# Mutating a nanobody against an LprI-like protein from Bordetella

The target is the lysozyme inhibitor LprI-like N-terminal domain-containing protein from Bordetella.

Target sequence: MNACEAAIGNQPRTAMQACLSSRLKNAQENLQRAYARARDELKAIDSSATPHALQALKASRESFNVFMDKECKRQGAAMLGGSGSGDVELACQVALTRWRADALRQD

Starting nanobody, numbered sequentially along the chain: EVQLQASGGGLVQAGGSLRLSCAASRSISKYASSGWYRQAPGKQRELVASILSDGSTKYPDSVKGRFAISRDNAENTVYLQMNSLKPEDTAVYYCNTDDDNLDDFWGQGTQVTVSS

This is the structural model for those sequences.
């Protein structure tokens, strides 16, 4: 169940896209903050292993972005052209972005 | 891609001060961290100041108390205030910053020469 279904209530379904886009923007900001914190913690340690850990963080970010793009498009395509396929794709992006931010915070 | 322009170097007598500037070609993310490094001839590049995304700063003992890094996000510029300069501070000074993609960008160096 996506985070916007209750929030839009009886509003037209076109409000779903606006709600999901707003939630995605907020989730993306939280994720950027989580990446910055993870990077800064590595830089603060300043170990001989820090460059490798920073490169791994960057590579993992790039792989996550590719995965999220393809998985959310897969979920939208599974609607087989049905109405709401764009909502499914956006809702997927919100969920995965939030999950990634939470995972980085628990390190 | 961010381009960085370092400036403010020059010749100064020992005990003097200089302020280095590192201007970015576009907005620097509020989540970025930035730093100043120096390299003297025949030596490895070393960090002399960093400012992290939360605003905290770090300095090696060789410059602590004499150098101060700051950031002005409205001007897209990172500064290094260098006080009580010594001949051993003579080096080419480089700035860097990162971005939201975790890529590092480096400025061209600016020469600082401290005469005794």
């Amino acid at each position: 169940m996506n985070a916007c279904e209750a929030a839009i209530g009886n509003q037209p379904r076109t409000a779903m896209q606006a709600c999901l886009s707003s939630r995605l923007k907020n989730a993306q900001e939280n994720l950027q903050r989580a990446y910055a914190r993870a990077r800064d913690e590595l830089k603060a340690i300043d170990s001989s292993a820090t460059p490798h850990a920073l490169q791994a963080l960057k590579a993992s970010r790039e792989s996550f972005n590719v995965f999220m793009d393809k998985e959310c498009k897969r979920q939208g395509a599974a609607m087989l052209g049905g109405s709401g396929s764009g909502d499914v794709e956006l809702a997927c992006q919100v969920a995965l972005t939030r999950w990634r931010a939470d995972a980085l915070r628990q390190d | 891609e961010v381009q960085l322009q370092a400036s403010g170097g020059g010749l100064v007598q020992a005990g003097g001060s200089l302020r280095l500037s590192c201007a970015a070609s576009r907005s620097i993310s509020k989540y970025a961290s930035s730093g100043w490094y120096r390299q003297a001839p025949g030596k490895q590049r070393e960090l002399v100041a960093s400012i992290l995304s939360d605003g905290s700063t770090k300095y090696p003992d060789s410059v602590k108390g004499r150098f101060a890094i700051s950031r002005d996000n409205a001007e897209n510029t990172v500064y290094l205030q260098m006080n009580s300069l010594k001949p051993e501070d003579t080096a080419v000074y480089y700035c860097n910053t990162d971005d939201d993609n975790l890529d590092d960008f480096w400025g061209q160096g600016t020469q600082v020469t401290v005469s005794s």

All structures and binding outcomes here are computational predictions, and none has been measured.

1. S33G+L102F is predicted to bind more weakly than the starting design. In CDR1, the binder's S33 hydrogen-bonds to target K43, which glycine cannot do with no side chain. In CDR3, F102 lies against the same target residues as leucine: R39, L57, K58 and R61. The binder's N101 also loses its hydrogen bond to target R61. Weakened polar contacts may explain the decline, though either mutation could be responsible.

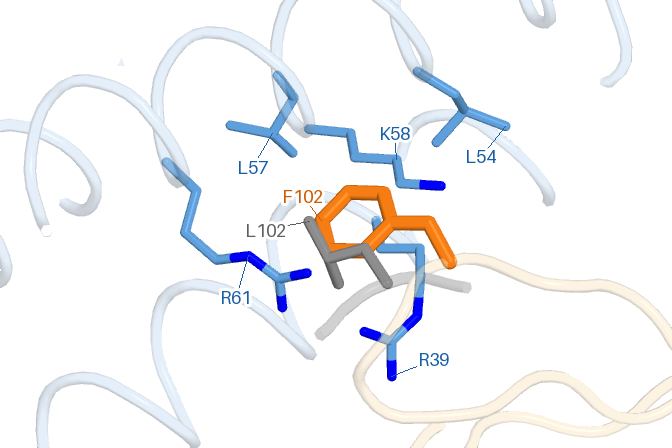
L102F beside target R39, L57, K58 and R61, with the old side chain gray, the new one orange and target residues blue. Each close-up shows one of several predicted models, with close polar atoms joined by dashes; the discussion ignores those that don't recur across predictions.

2. Y31F+S33K+N101D is far less likely to bind than the starting design, by the model, which finds no reliable arrangement for the complex. The binder's Y31 normally rests on target Q32, R33 and A36, while S33 and N101 hydrogen-bond to target K43 and R61. The mutations remove a hydroxyl from the ring and add charges at the other sites, and their effects cannot be separated.

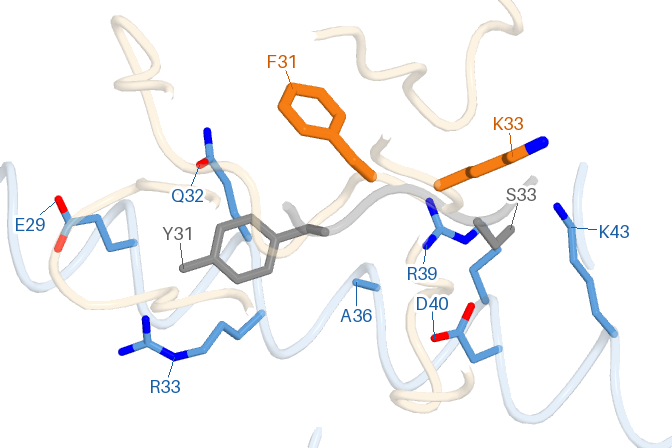
Y31F and S33K with target Q32, R33, A36 and K43.

3. With S53W alone, predicted affinity is lower. The binder's S53, in CDR2, hydrogen-bonds to target D40 through both backbone and side chain. Tryptophan gives up these bonds to lie on target R33 and A36, and the binder's S33 switches from target K43 to D40. The added packing apparently does not repay the loss at D40.

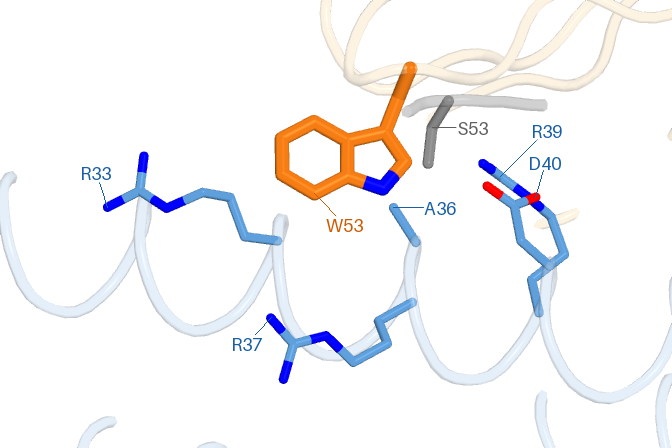
S53W with target R33, A36, R37 and D40.

4. The modelled interface deteriorates sharply with S33T+L102R, and the binder has no dependable placement. The binder's L102 normally nestles among target L57 and the hydrocarbon stems of R39, K58 and R61. Arginine would bring a positive charge into these already positive surroundings, a plausible cause, although threonine may also disturb the bond from position 33 to target K43.

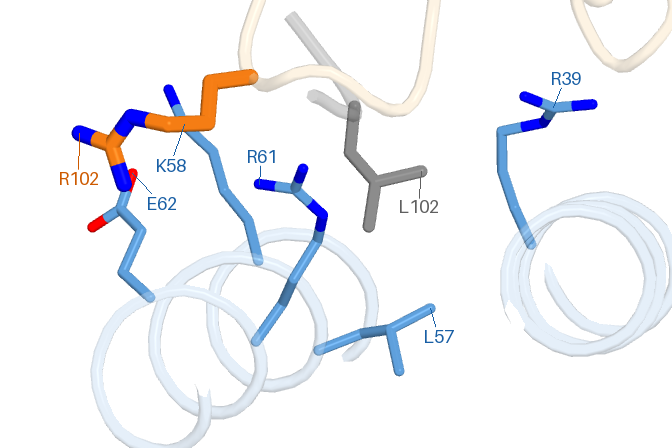
L102R laid onto the earlier design's pose, with target R39, L57, K58 and R61.

5. D98E is predicted to weaken binding. The binder's D98, in CDR3, forms salt bridges with target R39 and K43. Glutamate keeps the K43 bridge but meets R39 through packing and a backbone hydrogen bond, and the binder's N101 stops packing against target R61. Since the charge is unchanged, the extra methylene probably makes the poorer fit.

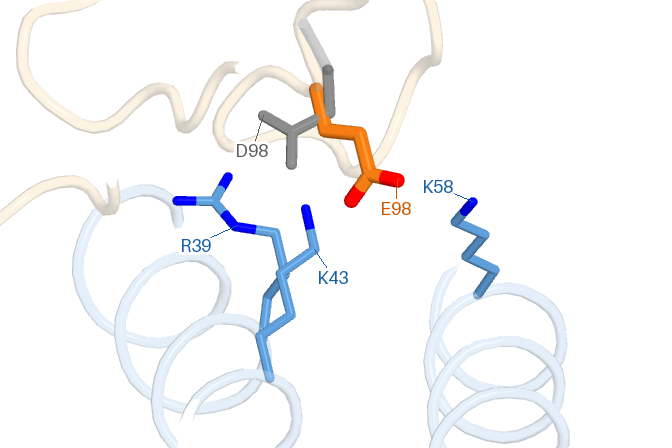
D98E with target R39, K43 and K58.

6. A32W+S33E is much less likely to bind, by the model, and yields no trustworthy complex. The binder's A32 only grazes target R39, so there may be little room for tryptophan. Glutamate at 33 could pair with target K43 but would also approach the acidic D40. Either mutation might be the obstacle.

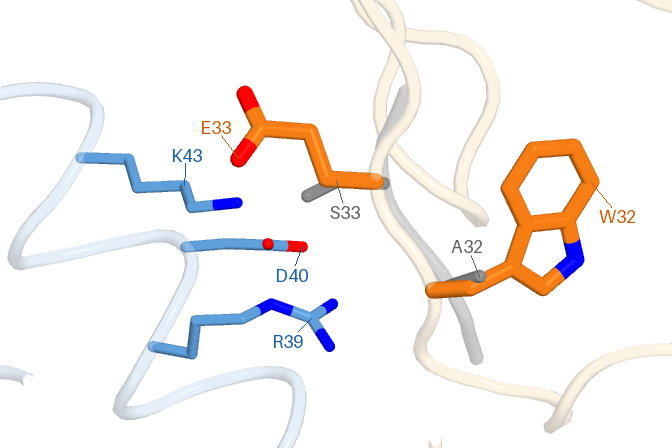
A32W and S33E laid onto the earlier design's pose, with target R39, D40 and K43.

7. S33R+D103N is predicted to bind more tightly and becomes the best design so far. The binder's new R33 packs against target K43 in place of serine's hydrogen bond, despite the like charges. In CDR3, N103 trades aspartate's salt bridge with target K58 for a hydrogen bond, and the binder's K30 gains a salt bridge to target E29. That bridge and arginine's long stem may both help, but neither mutation can be credited alone.

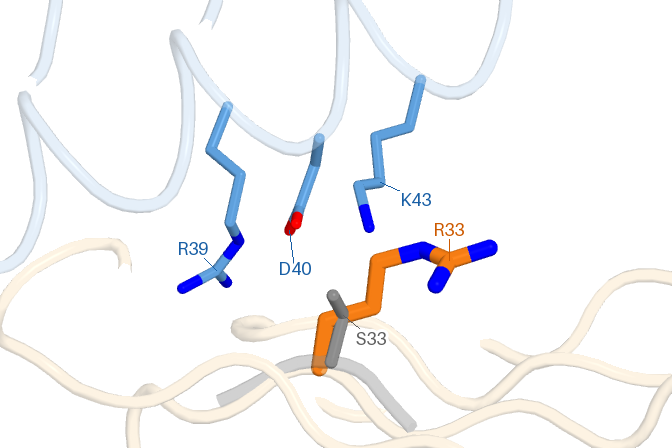
S33R with target R39, D40 and K43.

8. Adding S53W+D104E leaves predicted affinity about the same, and the mutations are not kept. Here W53 spreads over target R33, A36, R37 and D40 and retains the backbone hydrogen bond to D40, which may offset the missing serine hydroxyl. In CDR3, E104 bridges to target K43 just as aspartate does.

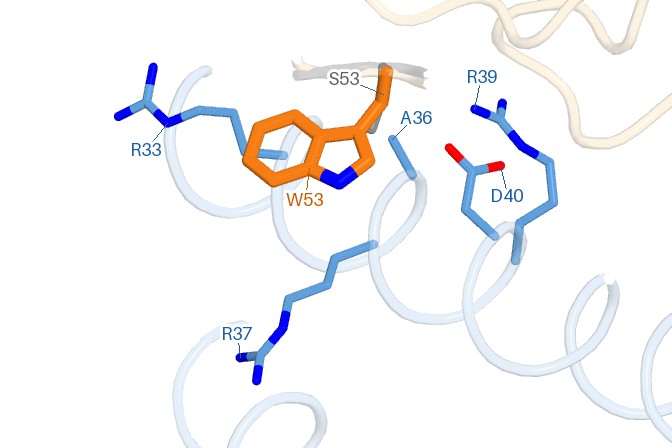
S53W with target R33, A36, R37 and D40.

9. S29T+R33M+D100T lowers predicted affinity greatly. Binder position 29 has no lasting target contact with either residue, and M33 lies against target D40 and K43. The clearer losses are in CDR3: T100 gives up aspartate's hydrogen bond and packing with target Q32, while the binder's N101 and L102 lose packing with target R61 and Y35, respectively. A loosened loop may contribute, though the contacts hardly explain so large a drop.

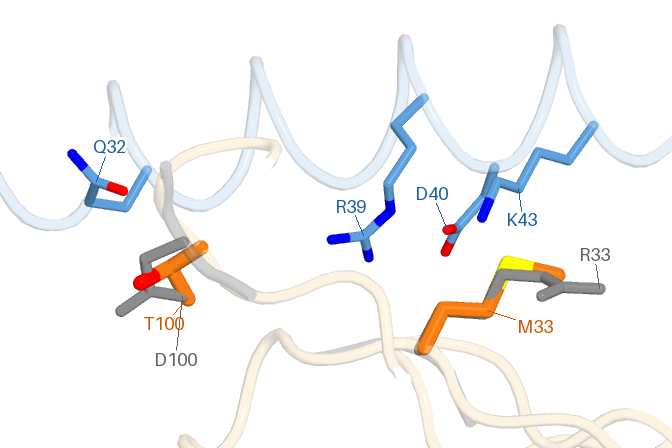
R33M and D100T with target Q32, R39, D40 and K43.

10. Y31D+A32W+R33S is predicted to bind far more weakly, with no credible binding geometry. In the best design so far, the binder's Y31 hydrogen-bonds to target E29 and R33 and packs on Q32 and R33. Aspartate removes that ring and would put a negative charge near E29. The accompanying mutations add bulk at 32 and remove the stem lying on target K43, so the cause remains uncertain.

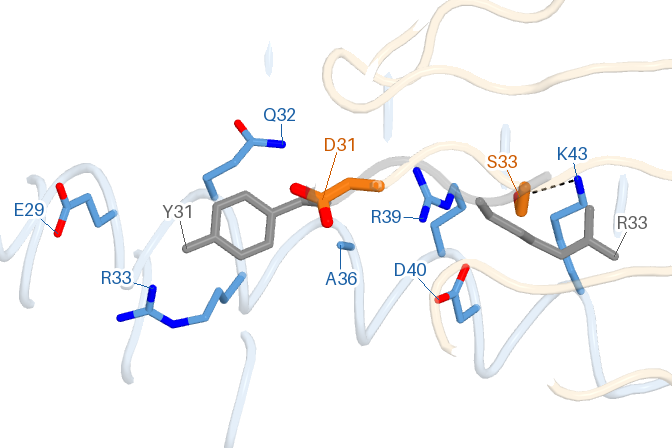
Y31D and R33S with target E29, Q32, R33 and K43.

11. S53W, now alone on the S33R+D103N background, is less likely to bind, by the model. As in mutant 3, tryptophan reaches only target R33 and A36 and forfeits the hydrogen bonds to D40. The contrast with mutant 8 suggests that the ring breaks even when the backbone stays bonded to D40.

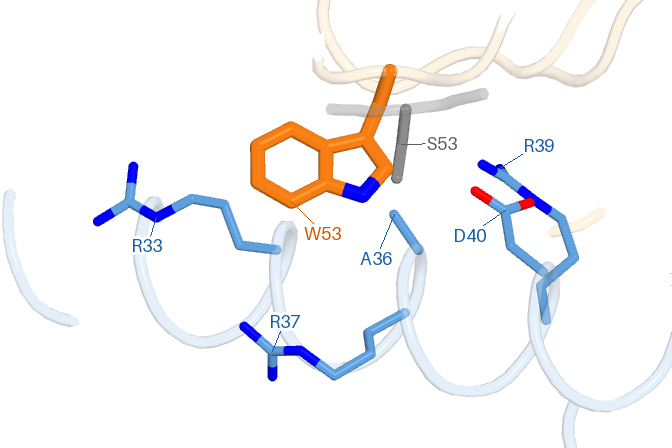
S53W with target R33, A36, R37 and D40.

12. With A32Q+D98E, the modelled interface deteriorates severely, leaving no reliable pose. The binder's D98 normally packs on target R39 and bridges to K43. Lengthening it is already unfavorable in mutant 5, and enlarging A32, which also lies near R39, may crowd the same spot.

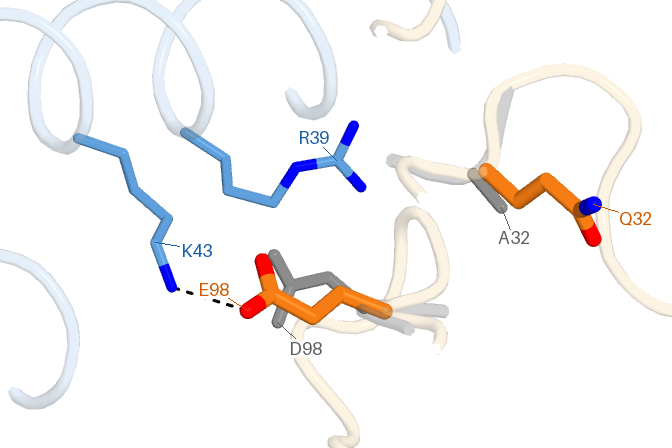
A32Q and D98E with target R39 and K43.

13. Predicted affinity is much lower for D98Y+N101A, whose position on the target is unresolved. Tyrosine removes the charge that pairs with target K43, and alanine removes the amide side chain that meets target R61. Losing polar anchors at separate points of CDR3 is a likely explanation.

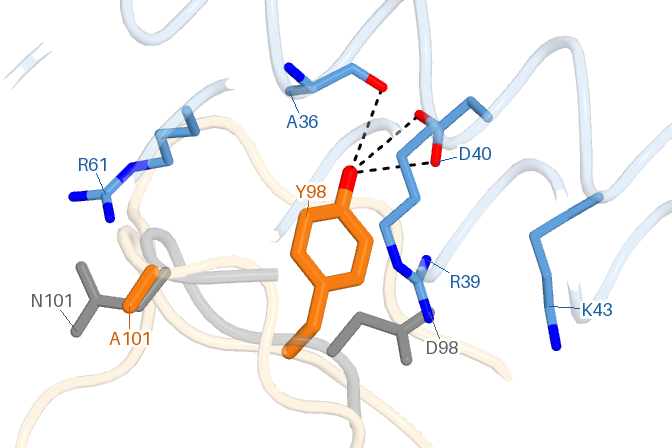
D98Y and N101A with target R39, D40, K43 and R61.

14. Y31R+D99V is far less likely to bind, by the model, and has no convincing docked structure. Arginine replaces the binder's well-packed tyrosine with a flexible, positive chain beside target R33. The binder's D99 has only glancing contact with target R39, but valine could still alter the shape of CDR3.

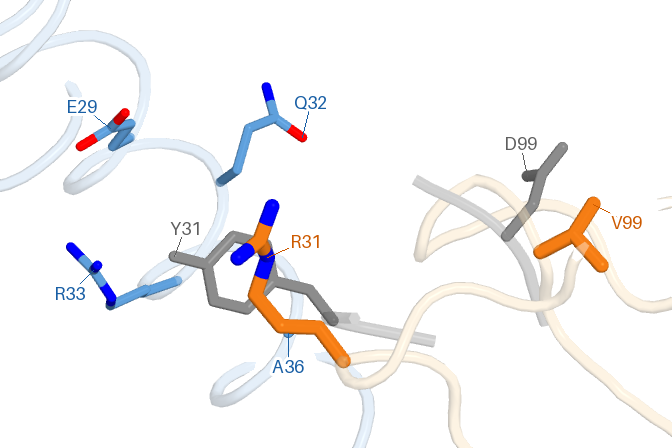
Y31R and D99V with target E29, Q32, R33 and A36.

15. The modelled interface improves with S29Q, which is carried forward with S33R+D103N as the best design so far. Neither serine nor glutamine at this CDR1 position contacts the target steadily. Elsewhere, the binder's N96 gains a hydrogen bond to target K43, and the backbone of D99 gains one to target R39. The effect seems indirect, perhaps through how the loops settle.

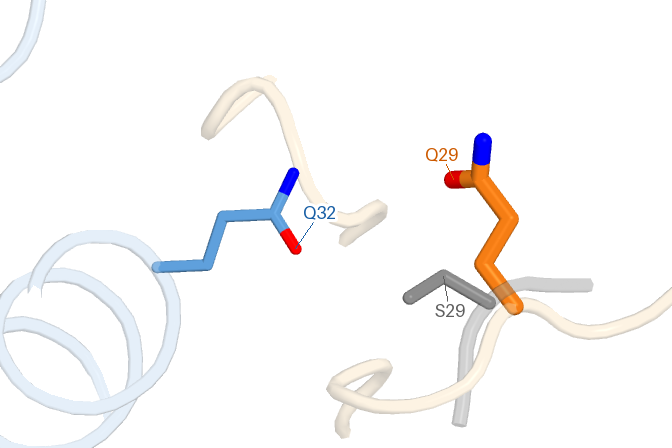
S29Q with target Q32.

16. D100L+N101D+L102A is predicted to bind more weakly. The binder's L100 packs on target Y35 and A36, which aspartate does not, and D101 forms a salt bridge with target R61. However, A102 touches only target L54 and K58, whereas leucine fills the space among Y35, R39, L57, K58 and R61. The binder's N96 also loses its bond to target K43. These losses probably outweigh the new contacts.

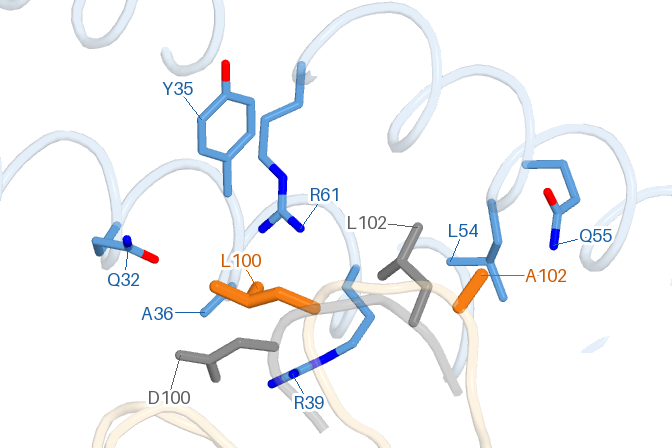
D100L and L102A with target Y35, A36, R39, L54 and R61, the old binder laid onto the new pose.

17. Predicted affinity is higher with R33F+L52Q+S53W, which becomes the best design so far. The binder's F33 keeps arginine's packing on target D40 and K43 without placing a positive charge beside K43. In CDR2, Q52 rests on D40 as leucine does, and W53 covers target R33, A36, R37 and D40 with its backbone bond to D40 intact. The binder's framework residue L47 gains a backbone hydrogen bond to target D46, while D104 loses its bridge to K43. Reduced repulsion and broader packing may act together, as tryptophan alone brings no gain in mutants 3 and 11.

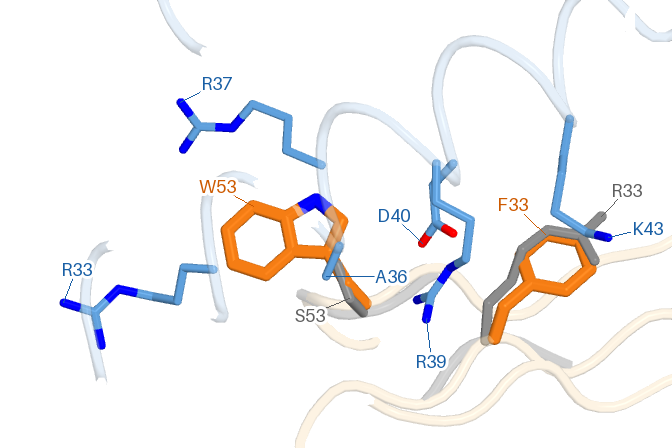
R33F and S53W with target R33, A36, R37, D40 and K43.

18. D99Q makes binding far less likely, by the model, and no dependable complex emerges. The binder's D99 bonds to target R39 through its backbone, which glutamine could also do, so the contacts do not explain the result. Aspartate may shape CDR3, or its charge may suit this basic part of the target.

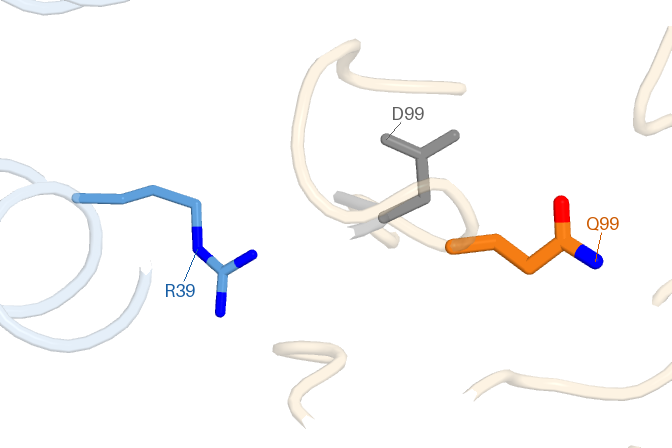
D99Q laid onto the earlier design's pose, with target R39.

19. K30Y+Y31F+K58F is predicted to bind much more weakly, with no settled pose. Tyrosine at binder position 30 removes the salt bridge to target E29, and F31 lacks the hydroxyl available for bonding to target E29 and R33. The binder's K58, in CDR2, only brushes target A44. The CDR1 losses are therefore the likelier cause, although no mutation is isolated.

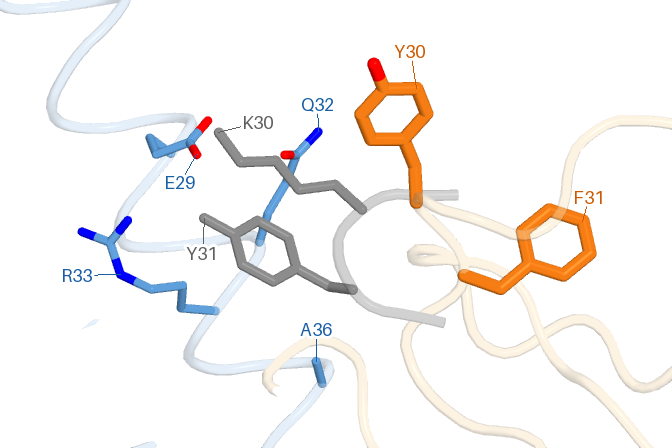
K30Y and Y31F laid onto the earlier design's pose, with target E29, Q32, R33 and A36.

The best design overall is mutant 17, which differs from the start by S29Q+S33F+L52Q+S53W+D103N. Its interface is modelled with confidence, and it is far more likely to bind than the starting nanobody, by the model.

Final sequence: EVQLQASGGGLVQAGGSLRLSCAASRSIQKYAFSGWYRQAPGKQRELVASIQWDGSTKYPDSVKGRFAISRDNAENTVYLQMNSLKPEDTAVYYCNTDDDNLNDFWGQGTQVTVSS

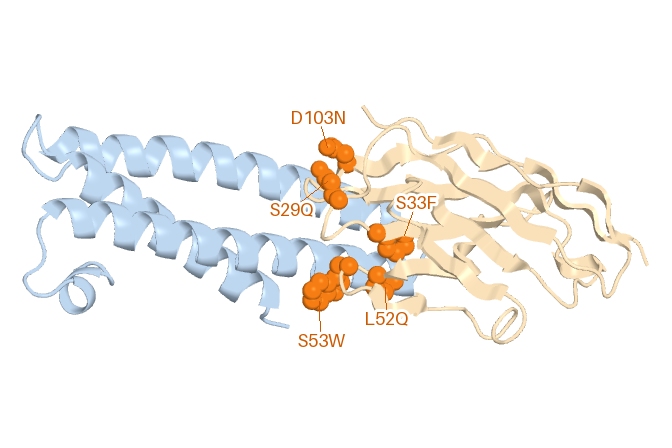
The final complex, with the target pale blue, the binder pale orange and side chains that differ from the start as orange spheres.

The predictions favor a binder that packs against this target's charged helical surface while keeping well-placed polar bonds. In CDR1, they favor lysine at 30 for target E29, tyrosine at 31 for target E29, Q32 and R33, and a small residue at 32. Every mutant altering 31 or 32 fares much worse, though each carries other mutations. The best combination has glutamine at 29, acting indirectly, and phenylalanine at 33 against target D40 and K43. In CDR2, it pairs glutamine at 52 with tryptophan at 53, whose ring appears acceptable only while its backbone stays bonded to target D40.

In CDR3, the predictions favor short acidic side chains at 98 and 99, near target R39 and K43, and asparagines at 96, 101 and 103 for target K43, R61 and K58, respectively. Leucine suits 102, between target Y35, L57 and the stems of the surrounding basic residues. The changes to avoid, by the model, are lengthening D98 or D99, shrinking L102 or making it positive, and gaining bulk at 53 at the expense of the backbone bond to target D40.